# Nanobody recognition of a thioredoxin domain

The target was the thioredoxin domain of thioredoxin domain-containing protein 9 from Caenorhabditis elegans.

Target sequence: YEEVADEKEFFEATKKSDKVVCLFYLPGNFRCKIVDKHFEILARKHVGTRFIHVNAEKVHFLTTRLNIRVIPSIAIVVKQQTVDYIRGFDELGGKDEFTTETMENRLARSEV

Starting nanobody (the binder), numbered sequentially along the chain: QVQLVESGGGLVQAGGSLRLSCAASESISNIRTMGWFRQAPGPEREFVATIRWSDGSTYYRNSVKGRFTISRDNAKNTVYLQMNNMKPEDTAVYYCAALILIPSRSDEYYYYWGQGTQVTVSS

Structure prediction before any mutation:
């Protein structure tokens, strides 16, 4: 589970891996930290999927292009195409408390 | 409800200057970032400049560095864009944007956009 610093690193990651899961975060946001904990686990389990996170404040061109409207948001990129988004926690139960398995099952809709 | 109101757009000759203003509605206390984006014919909306509300850190698109200056007035929830040495390629609709924490949607930040103001740079 790795940080990308800017838009260039984001696009390089999507070129190097067929399956990328990217968290758009803000430093200090508690819900983003919850996602970080789940993604640390899932990155070790799903070795064929590259898990990354990026500070949304450093990638304004990317957040605009991908139509990121809420933080935290998760973009799922397969073969350099964004195929799905998880926007906030509404699809994860709408609460801070959800299992790593709940996140894993939601990501599996896109085979990541 | 969050409202962003842009002002200061208009027609300017190349090499001239313009100053844009954007005020957030008076009820907003949780701004993370405000800034300016623009949309010219053809390409999608593009980043111009942002300012972080907590510490005043600024970020600029490379093509406007040294020509444009973003600033803020915390007391008025207002962001400004001073545009100097303007070029015809700066012609666009300029949108104010804000990243705001909504209290009823705890711990999630939302992007809000203004209506846009036309800026035209004649040669």
């Amino acid at each position: 589970y790795e940080e990308v610093a800017d838009e260039k690193e984001f696009f390089e990651a999507t070129k190097k891996s067929d399956k990328v899961v990217c968290l758009f975060y803000l430093p200090g946001n508690f819900r983003c930290k919850i996602v970080d904990k789940h993604f640390e686990i899932l990155a070790r389990k799903h070795v064929g999927t590259r898990f990354i996170h990026v500070n949304a404040e450093k990638v304004h061109f990317l957040t605009t292009r991908l139509n990121i409207r809420v933080i935290p948001s998760i973009a799922i990129v397969v073969k350099q195409q964004t195929v799905d988004y998880i926007r906030g926690f509404d699809e994860l139960g709408g609460k801070d408390e959800f299992t790593t398995e709940t996140m894993e099952n939601r990501l599996a809709r896109s085979e990541v | 409800q969050v409202q962003l109101v842009e002002s200061g757009g208009g027609l300017v000759q190349a090499g001239g200057s313009l100053r844009l203003s954007c005020a957030a509605s008076e009820s907003i206390s949780n701004i993370r970032t405000m800034g300016w984006f623009r949309q010219a014919p053809g390409p999608e909306r593009e980043f111009v400049a942002t300012i972080r509300w907590s510490d005043g850190s600024t970020y600029y698109r490379n093509s406007v560095k040294g020509r444009f200056t973003i600033s803020r007035d915390n007391a008025k929830n207002t962001v400004y864009l001073q545009m100097n040495n303007m070029k015809p390629e700066d012609t666009a609709v300029y949108y104010c944007a804000a990243l705001i924490l909504i209290p009823s949607r705890s711990d999630e930040y939302y992007y809000y956009w203004g209506q846009g103001t036309q800026v035209t740079v004649s040669s």

All structures and outcomes here were computed rather than measured.

## Step 1: R32Y/S106P/D107S

All told, the R32Y/S106P/D107S variant was predicted to bind far more strongly than the starting design, and it became the reference for further edits.

In CDR1, Tyr32 gave up arginine's salt bridge to target Glu57 but still lay against Leu26 and Glu57 and hydrogen-bonded to the Pro27 backbone. In CDR3, Ser106 had only grazed target Arg31, whereas Pro106 hydrogen-bonded to it through the backbone. Ser107 preserved aspartate's contacts with target Asn29 and Arg31. Binder Tyr59 gained packing against Glu57, while contacts with target Thr64, Val70 and Ile71 thinned. This step alone could not apportion the credit.

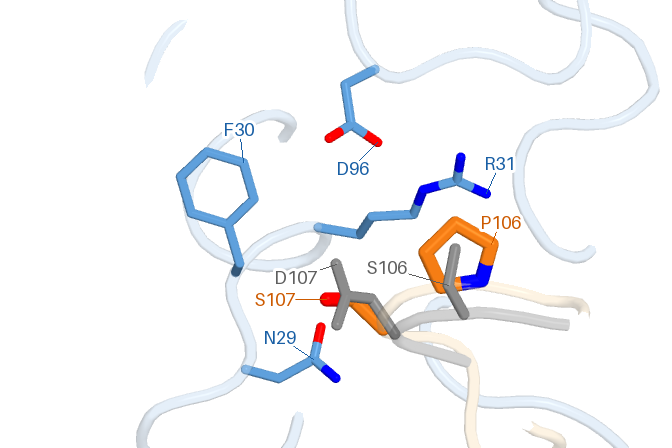
D107S and S106P near target Asn29, Phe30, Arg31 and Asp96, with old side chains gray, new ones orange and target residues blue. In every panel, a dashed line is a polar contact in that particular model; the description keeps to bonds found in a majority of the models.

## Step 2: L99F

Carrying L99F, the binder was predicted to bind far worse than the reference. Leu99, in CDR3, had rested against target Leu26, and with phenylalanine no reliable complex emerged. Both side chains are hydrophobic, so the site probably required leucine's particular shape.

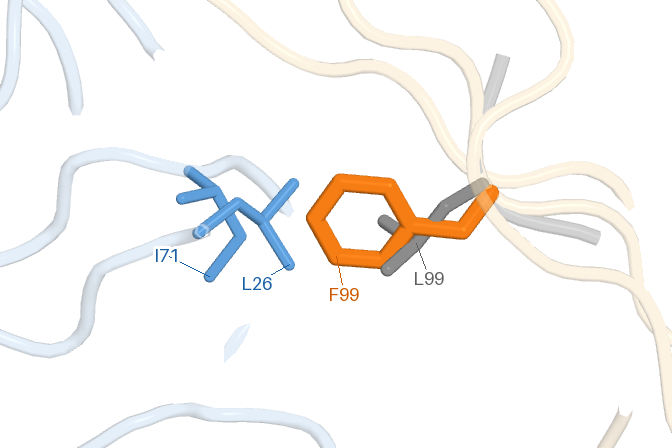
L99F, laid onto the reference pose, beside target Leu26 and Ile71.

## Step 3: P106S

The prediction for P106S was a large setback. Restoring the original serine left the binder without a dependable pose, showing that the reference relied on Pro106. Its hydrogen bond to target Arg31 used the backbone, which serine also has, so proline's contribution was probably to hold CDR3 in a suitable conformation.

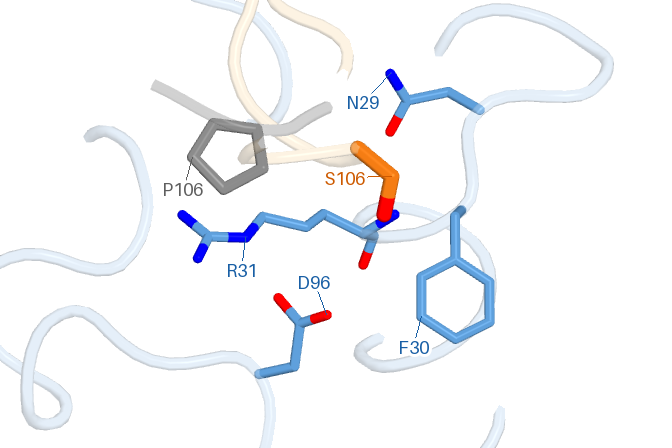
P106S, laid onto the reference pose, near target Asn29, Phe30, Arg31 and Asp96.

## Step 4: S107E

S107E was a predicted loss for binding. Glutamate still touched target Arg31 but formed no salt bridge with it, and serine's backbone hydrogen bond to Asn29 disappeared. New packing of binder Leu99 on target Ile71 and binder Glu108 on target Val70 did not compensate. The longer side chain may have nudged this part of CDR3 out of place.

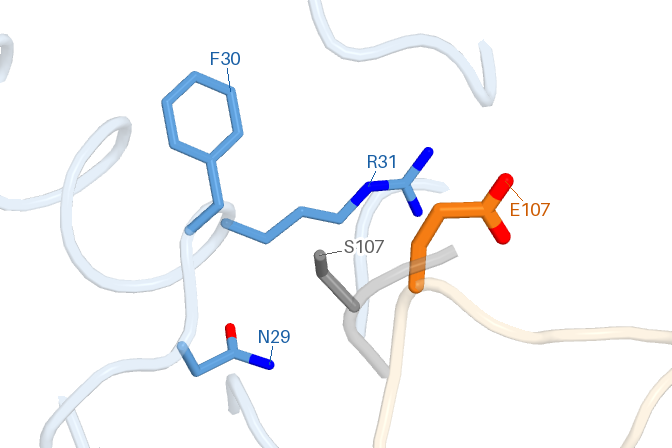
S107E beside target Asn29, Phe30 and Arg31.

## Step 5: R105F/S107D/E108S

Introduced into the reference, R105F/S107D/E108S produced a large loss in predicted binding. The edits removed the charges behind the salt bridges from binder Arg105 to target Asp90 and from binder Glu108 to target Arg31, and returned position 107 to aspartate. The variant could not be placed with confidence. Lost charge pairing was a plausible cause, but no single edit could be blamed.

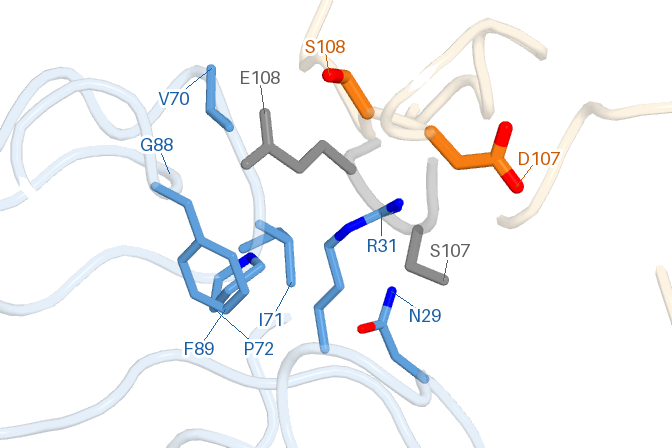
E108S and S107D among target Asn29, Arg31, Val70, Ile71, Pro72, Gly88 and Phe89.

## Step 6: R52K

Overall, the R52K variant was expected to bind more weakly. Arg52, in CDR2, had formed a salt bridge with target Glu57, which lysine hardly reached. Binder Tyr59 shifted its packing from Glu57 to His60, and Tyr32 lost its hydrogen bond to target Pro27. Since the charge was conserved, arginine's reach and broad guanidinium group appeared to matter.

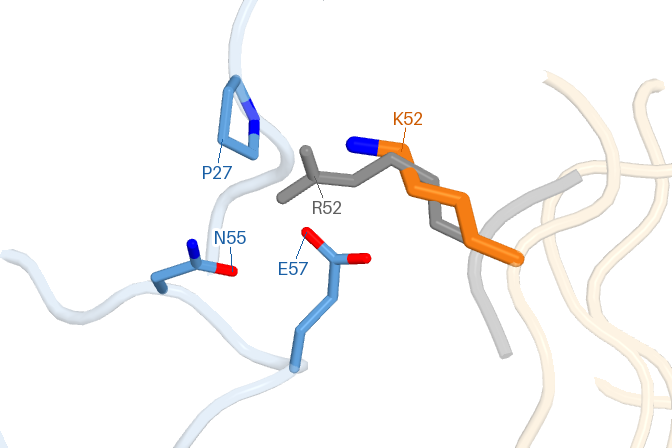
R52K near target Pro27, Asn55 and Glu57.

## Step 7: Y111F

With Y111F, the binder was predicted to bind worse than the reference. Phenylalanine, in CDR3, reproduced tyrosine's packing on target Ile68 and Arg69 and its backbone hydrogen bond with Arg69. The contacts therefore did not explain the decline, although the hydroxyl's bulk or polarity may have been useful.

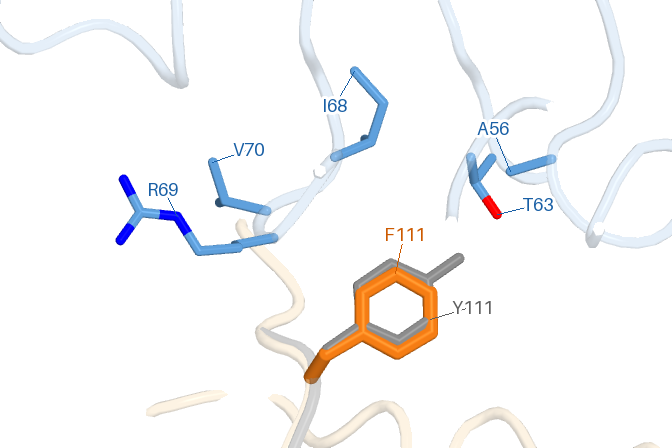
Y111F among target Ala56, Thr63, Ile68, Arg69 and Val70.

## Step 8: Y32I/Y59K/R105E

In the model, Y32I/Y59K/R105E was a large setback, and the binding geometry became uncertain. The edits removed aromatic rings that had lain against target Leu26, Glu57 and Lys58. They also put an acid at the position that had paired with target Asp90, and a lysine at the one next to Lys58. Lost packing or like-charge repulsion could have been responsible.

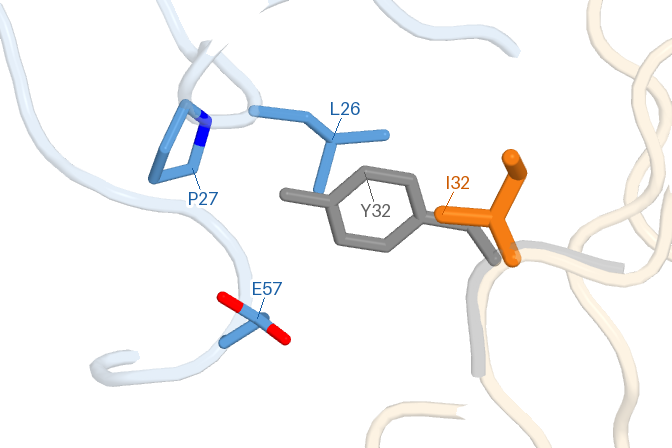
Y32I, laid onto the reference pose, near target Leu26, Pro27 and Glu57.

## Step 9: Y32N/S107I/Y110F

Y32N/S107I/Y110F was a large loss for computed binding, with no credible arrangement on the target. Asparagine offered less surface than Tyr32 had presented to target Leu26 and Glu57. Isoleucine put a branched hydrocarbon where serine had met target Asn29 and Arg31, and Phe110 lacked the hydroxyl of the tyrosine that had touched Val70. Their separate effects were unresolved.

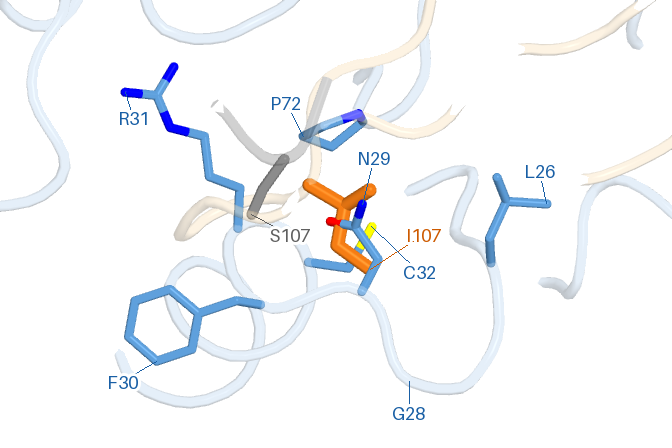
S107I, laid onto the reference pose, near target Leu26, Asn29, Phe30, Arg31 and Pro72.

## Step 10: Y32L/E108D/Y109A

Made in the reference, Y32L/E108D/Y109A caused a steep fall in predicted binding, again without a trustworthy pose. Binder Tyr32 and Tyr109 had both leaned on target Leu26, while Glu108 had bridged Arg31 and the Phe89 backbone. Each replacement was smaller, so the combination may have left the interface underfilled.

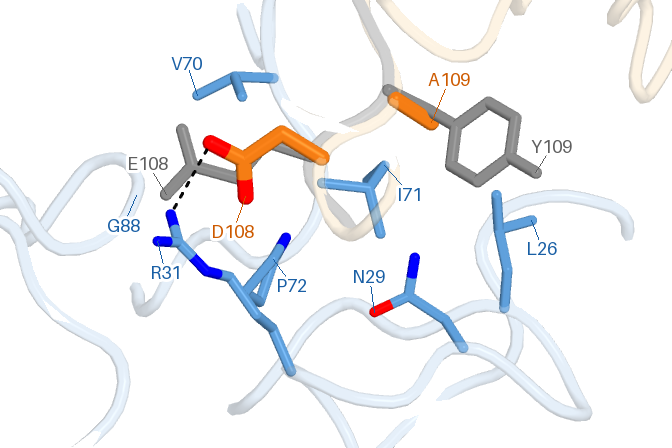
E108D and Y109A near target Leu26, Asn29, Arg31, Val70, Ile71, Pro72 and Gly88.

## Step 11: L101E

On balance, the L101E variant was predicted to bind more strongly, and it became the reference. Neither leucine nor glutamate at this CDR3 position touched the target consistently, though binder Tyr111 regained packing on target Ile71. Direct contacts did not account for the gain, which may have come from loop conformation or overall charge.

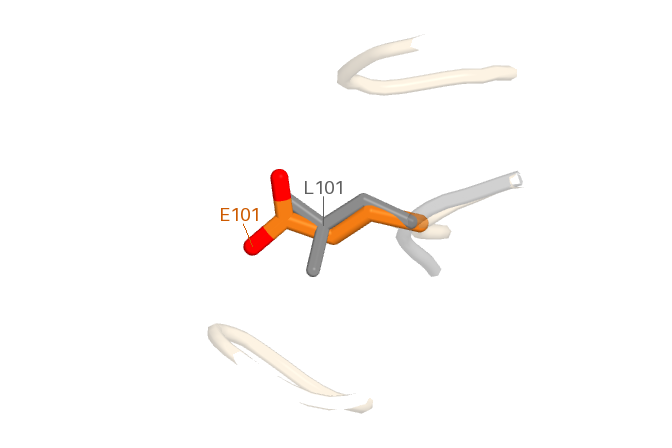
L101E, with no target residue close enough to be drawn.

## Step 12: Y110E

Carrying Y110E, the binder was expected to bind about as well as the reference, and the edit was not kept. Tyr110 had packed against target Val70, whereas glutamate only brushed Val70 and Arg69. Binder Tyr32 and Tyr111 also lost contact with target Glu57 and Ile71, respectively. The ring at position 110 seemed dispensable.

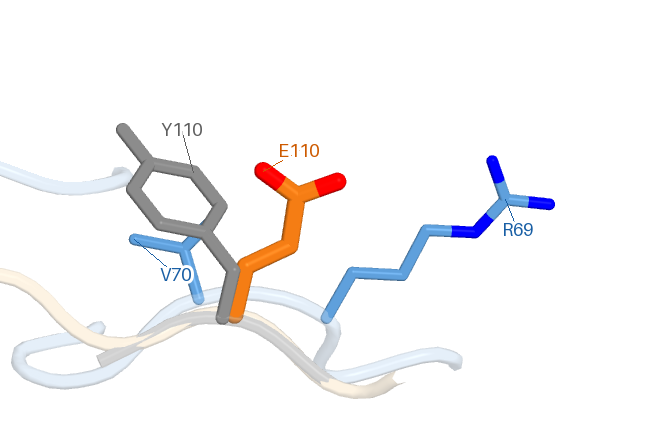
Y110E beside target Arg69 and Val70.

## Step 13: Y111W

The prediction for Y111W was an improvement, and this variant became the reference. Tryptophan retained tyrosine's packing and backbone hydrogen bond with target Arg69 but exchanged Ile68 and Ile71 for His60, on a target helix. Binder Thr50 regained packing and a hydrogen bond with His60, and the bond from Pro106 to target Arg31 reappeared, while Tyr32 lacked its Glu57 contact.

The larger ring seemed to span the gap between loop and helix. Like tyrosine, and unlike the poorer phenylalanine, it also carried a polar group.

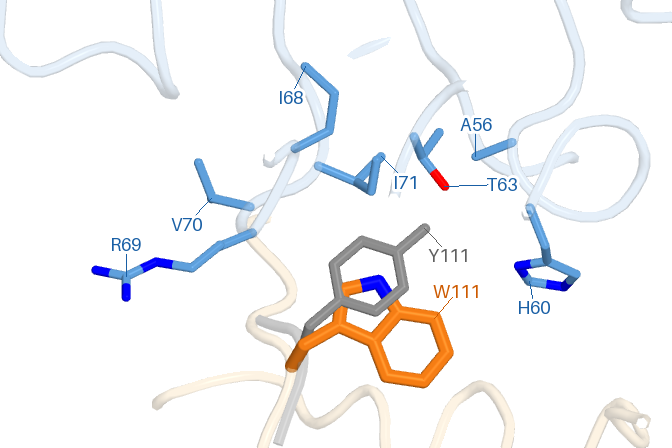
Y111W among target Ala56, His60, Thr63, Ile68, Arg69, Val70 and Ile71.

## Step 14: Y109V

Y109V was a large predicted loss for binding. Valine kept tyrosine's contact with target Leu26 and its backbone hydrogen bond with Ile71, but the surroundings changed. Hydrogen bonds from binder Tyr32 to target Pro27 and from binder Pro106 to target Arg31 were lost. Binder Glu108 left target Gly88 and approached the like-charged Asp90. The tyrosine ring may have helped to position its neighbours.

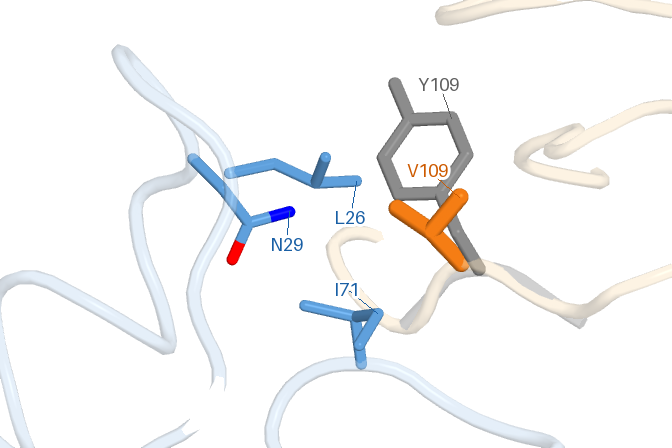
Y109V near target Leu26, Asn29 and Ile71.

## Step 15: Y109G

Introduced into the reference, Y109G produced a loss in predicted binding, though a smaller one than valine had. Glycine kept the backbone bond with target Ile71 but could not pack on Leu26. Binder Tyr32 switched its hydrogen bond from target Pro27 to Asn29, and Leu99 reached target Ile71. Size alone could not explain this order. Valine's branching near the backbone may have imposed a strain that glycine avoided.

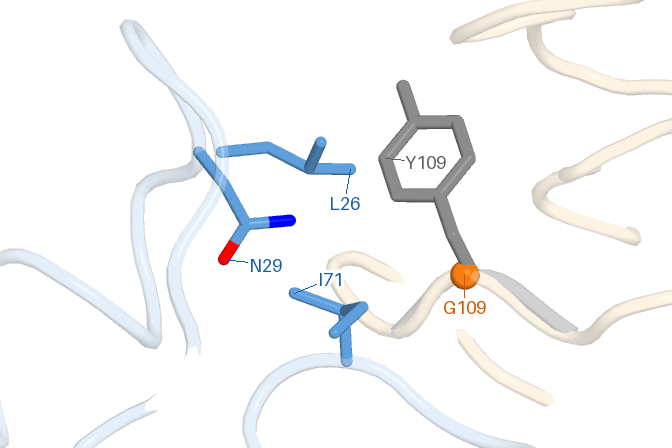
Y109G near target Leu26, Asn29 and Ile71.

## Step 16: L99P

All told, the L99P variant was predicted to bind far more weakly, and its placement was unreliable. Proline lacked the reach that had brought leucine to target Leu26, and it may have distorted the base of CDR3. Together with L99F, this suggested a narrow tolerance for shape.

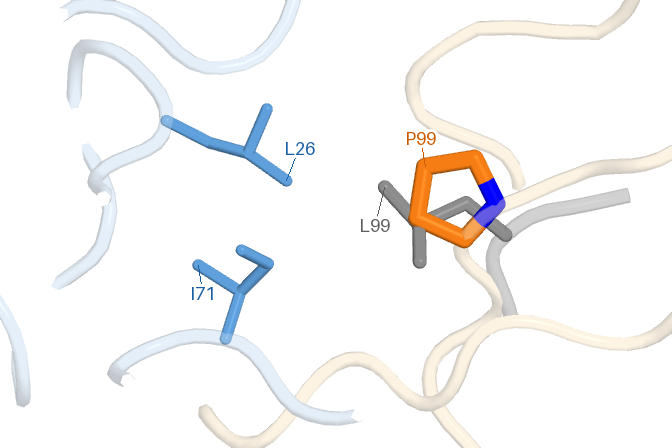
L99P, laid onto the reference pose, beside target Leu26 and Ile71.

## Step 17: E108D

With E108D, the binder was predicted to bind far worse than the reference. Aspartate retained the salt bridge and packing with target Arg31 but lost glutamate's contact with Gly88 and hydrogen bond to the Phe89 backbone. Binder Pro106 also lost its bond to Arg31. Glutamate's extra methylene apparently let it engage the arginine and the neighbouring target loop together.

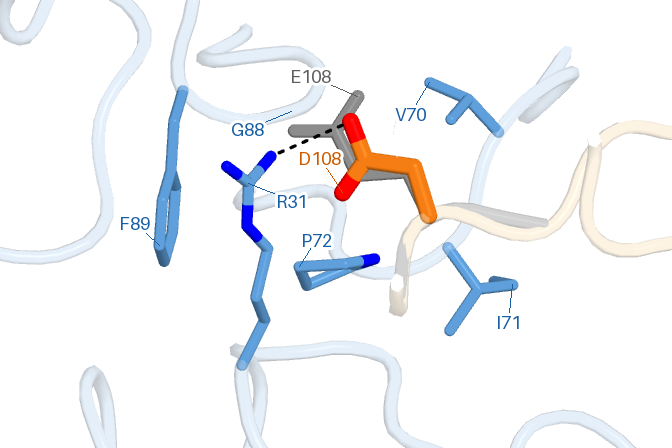
E108D among target Arg31, Val70, Ile71, Pro72, Gly88 and Phe89.

## What the predictions favored

The best design was the reference from step 13, carrying R32Y/L101E/S106P/D107S/Y111W. It had a confidently modelled interface and was predicted to bind far better than the starting nanobody.

Final sequence: QVQLVESGGGLVQAGGSLRLSCAASESISNIYTMGWFRQAPGPEREFVATIRWSDGSTYYRNSVKGRFTISRDNAKNTVYLQMNNMKPEDTAVYYCAALIEIPSRPSEYYWYWGQGTQVTVSS

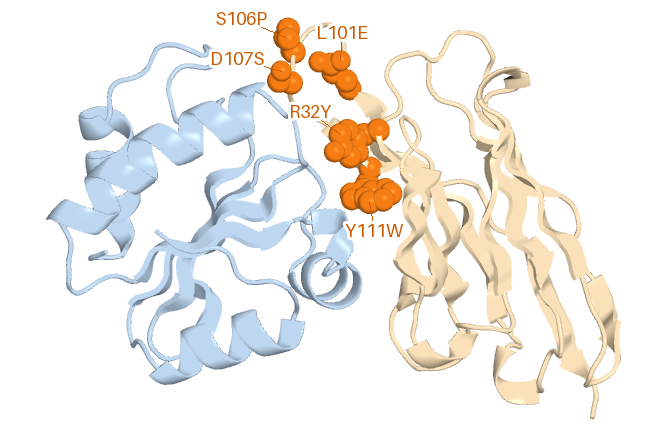
The whole final complex, with the target pale blue, the binder pale orange and side chains that differ from the start as orange spheres.

Around target Leu26, the predictions favored leucine at binder position 99 and tyrosine at 109. Tyr32 also packed there, although its role was never tested alone. Near target Asn29 and Arg31, they favored proline at 106, serine over glutamate at 107, and the full reach of glutamate at 108.

Target Glu57 was better served by arginine than lysine at binder position 52. Binder Arg105 paired with target Asp90 but was changed only alongside other residues. Backbone hydrogen bonds from binder positions 109 and 111 held the target's Arg69–Ile71 loop, and tryptophan was preferred at 111, joining binder Phe47 and Thr50 against target His60. Glutamate was favored at 101 despite making no lasting contact, and tolerated at 110.

The predictions argued against reshaping Leu99, removing Pro106 or shrinking Tyr109, and against assuming that similar side chains were interchangeable: R52K, E108D and Y111F each weakened modelled binding.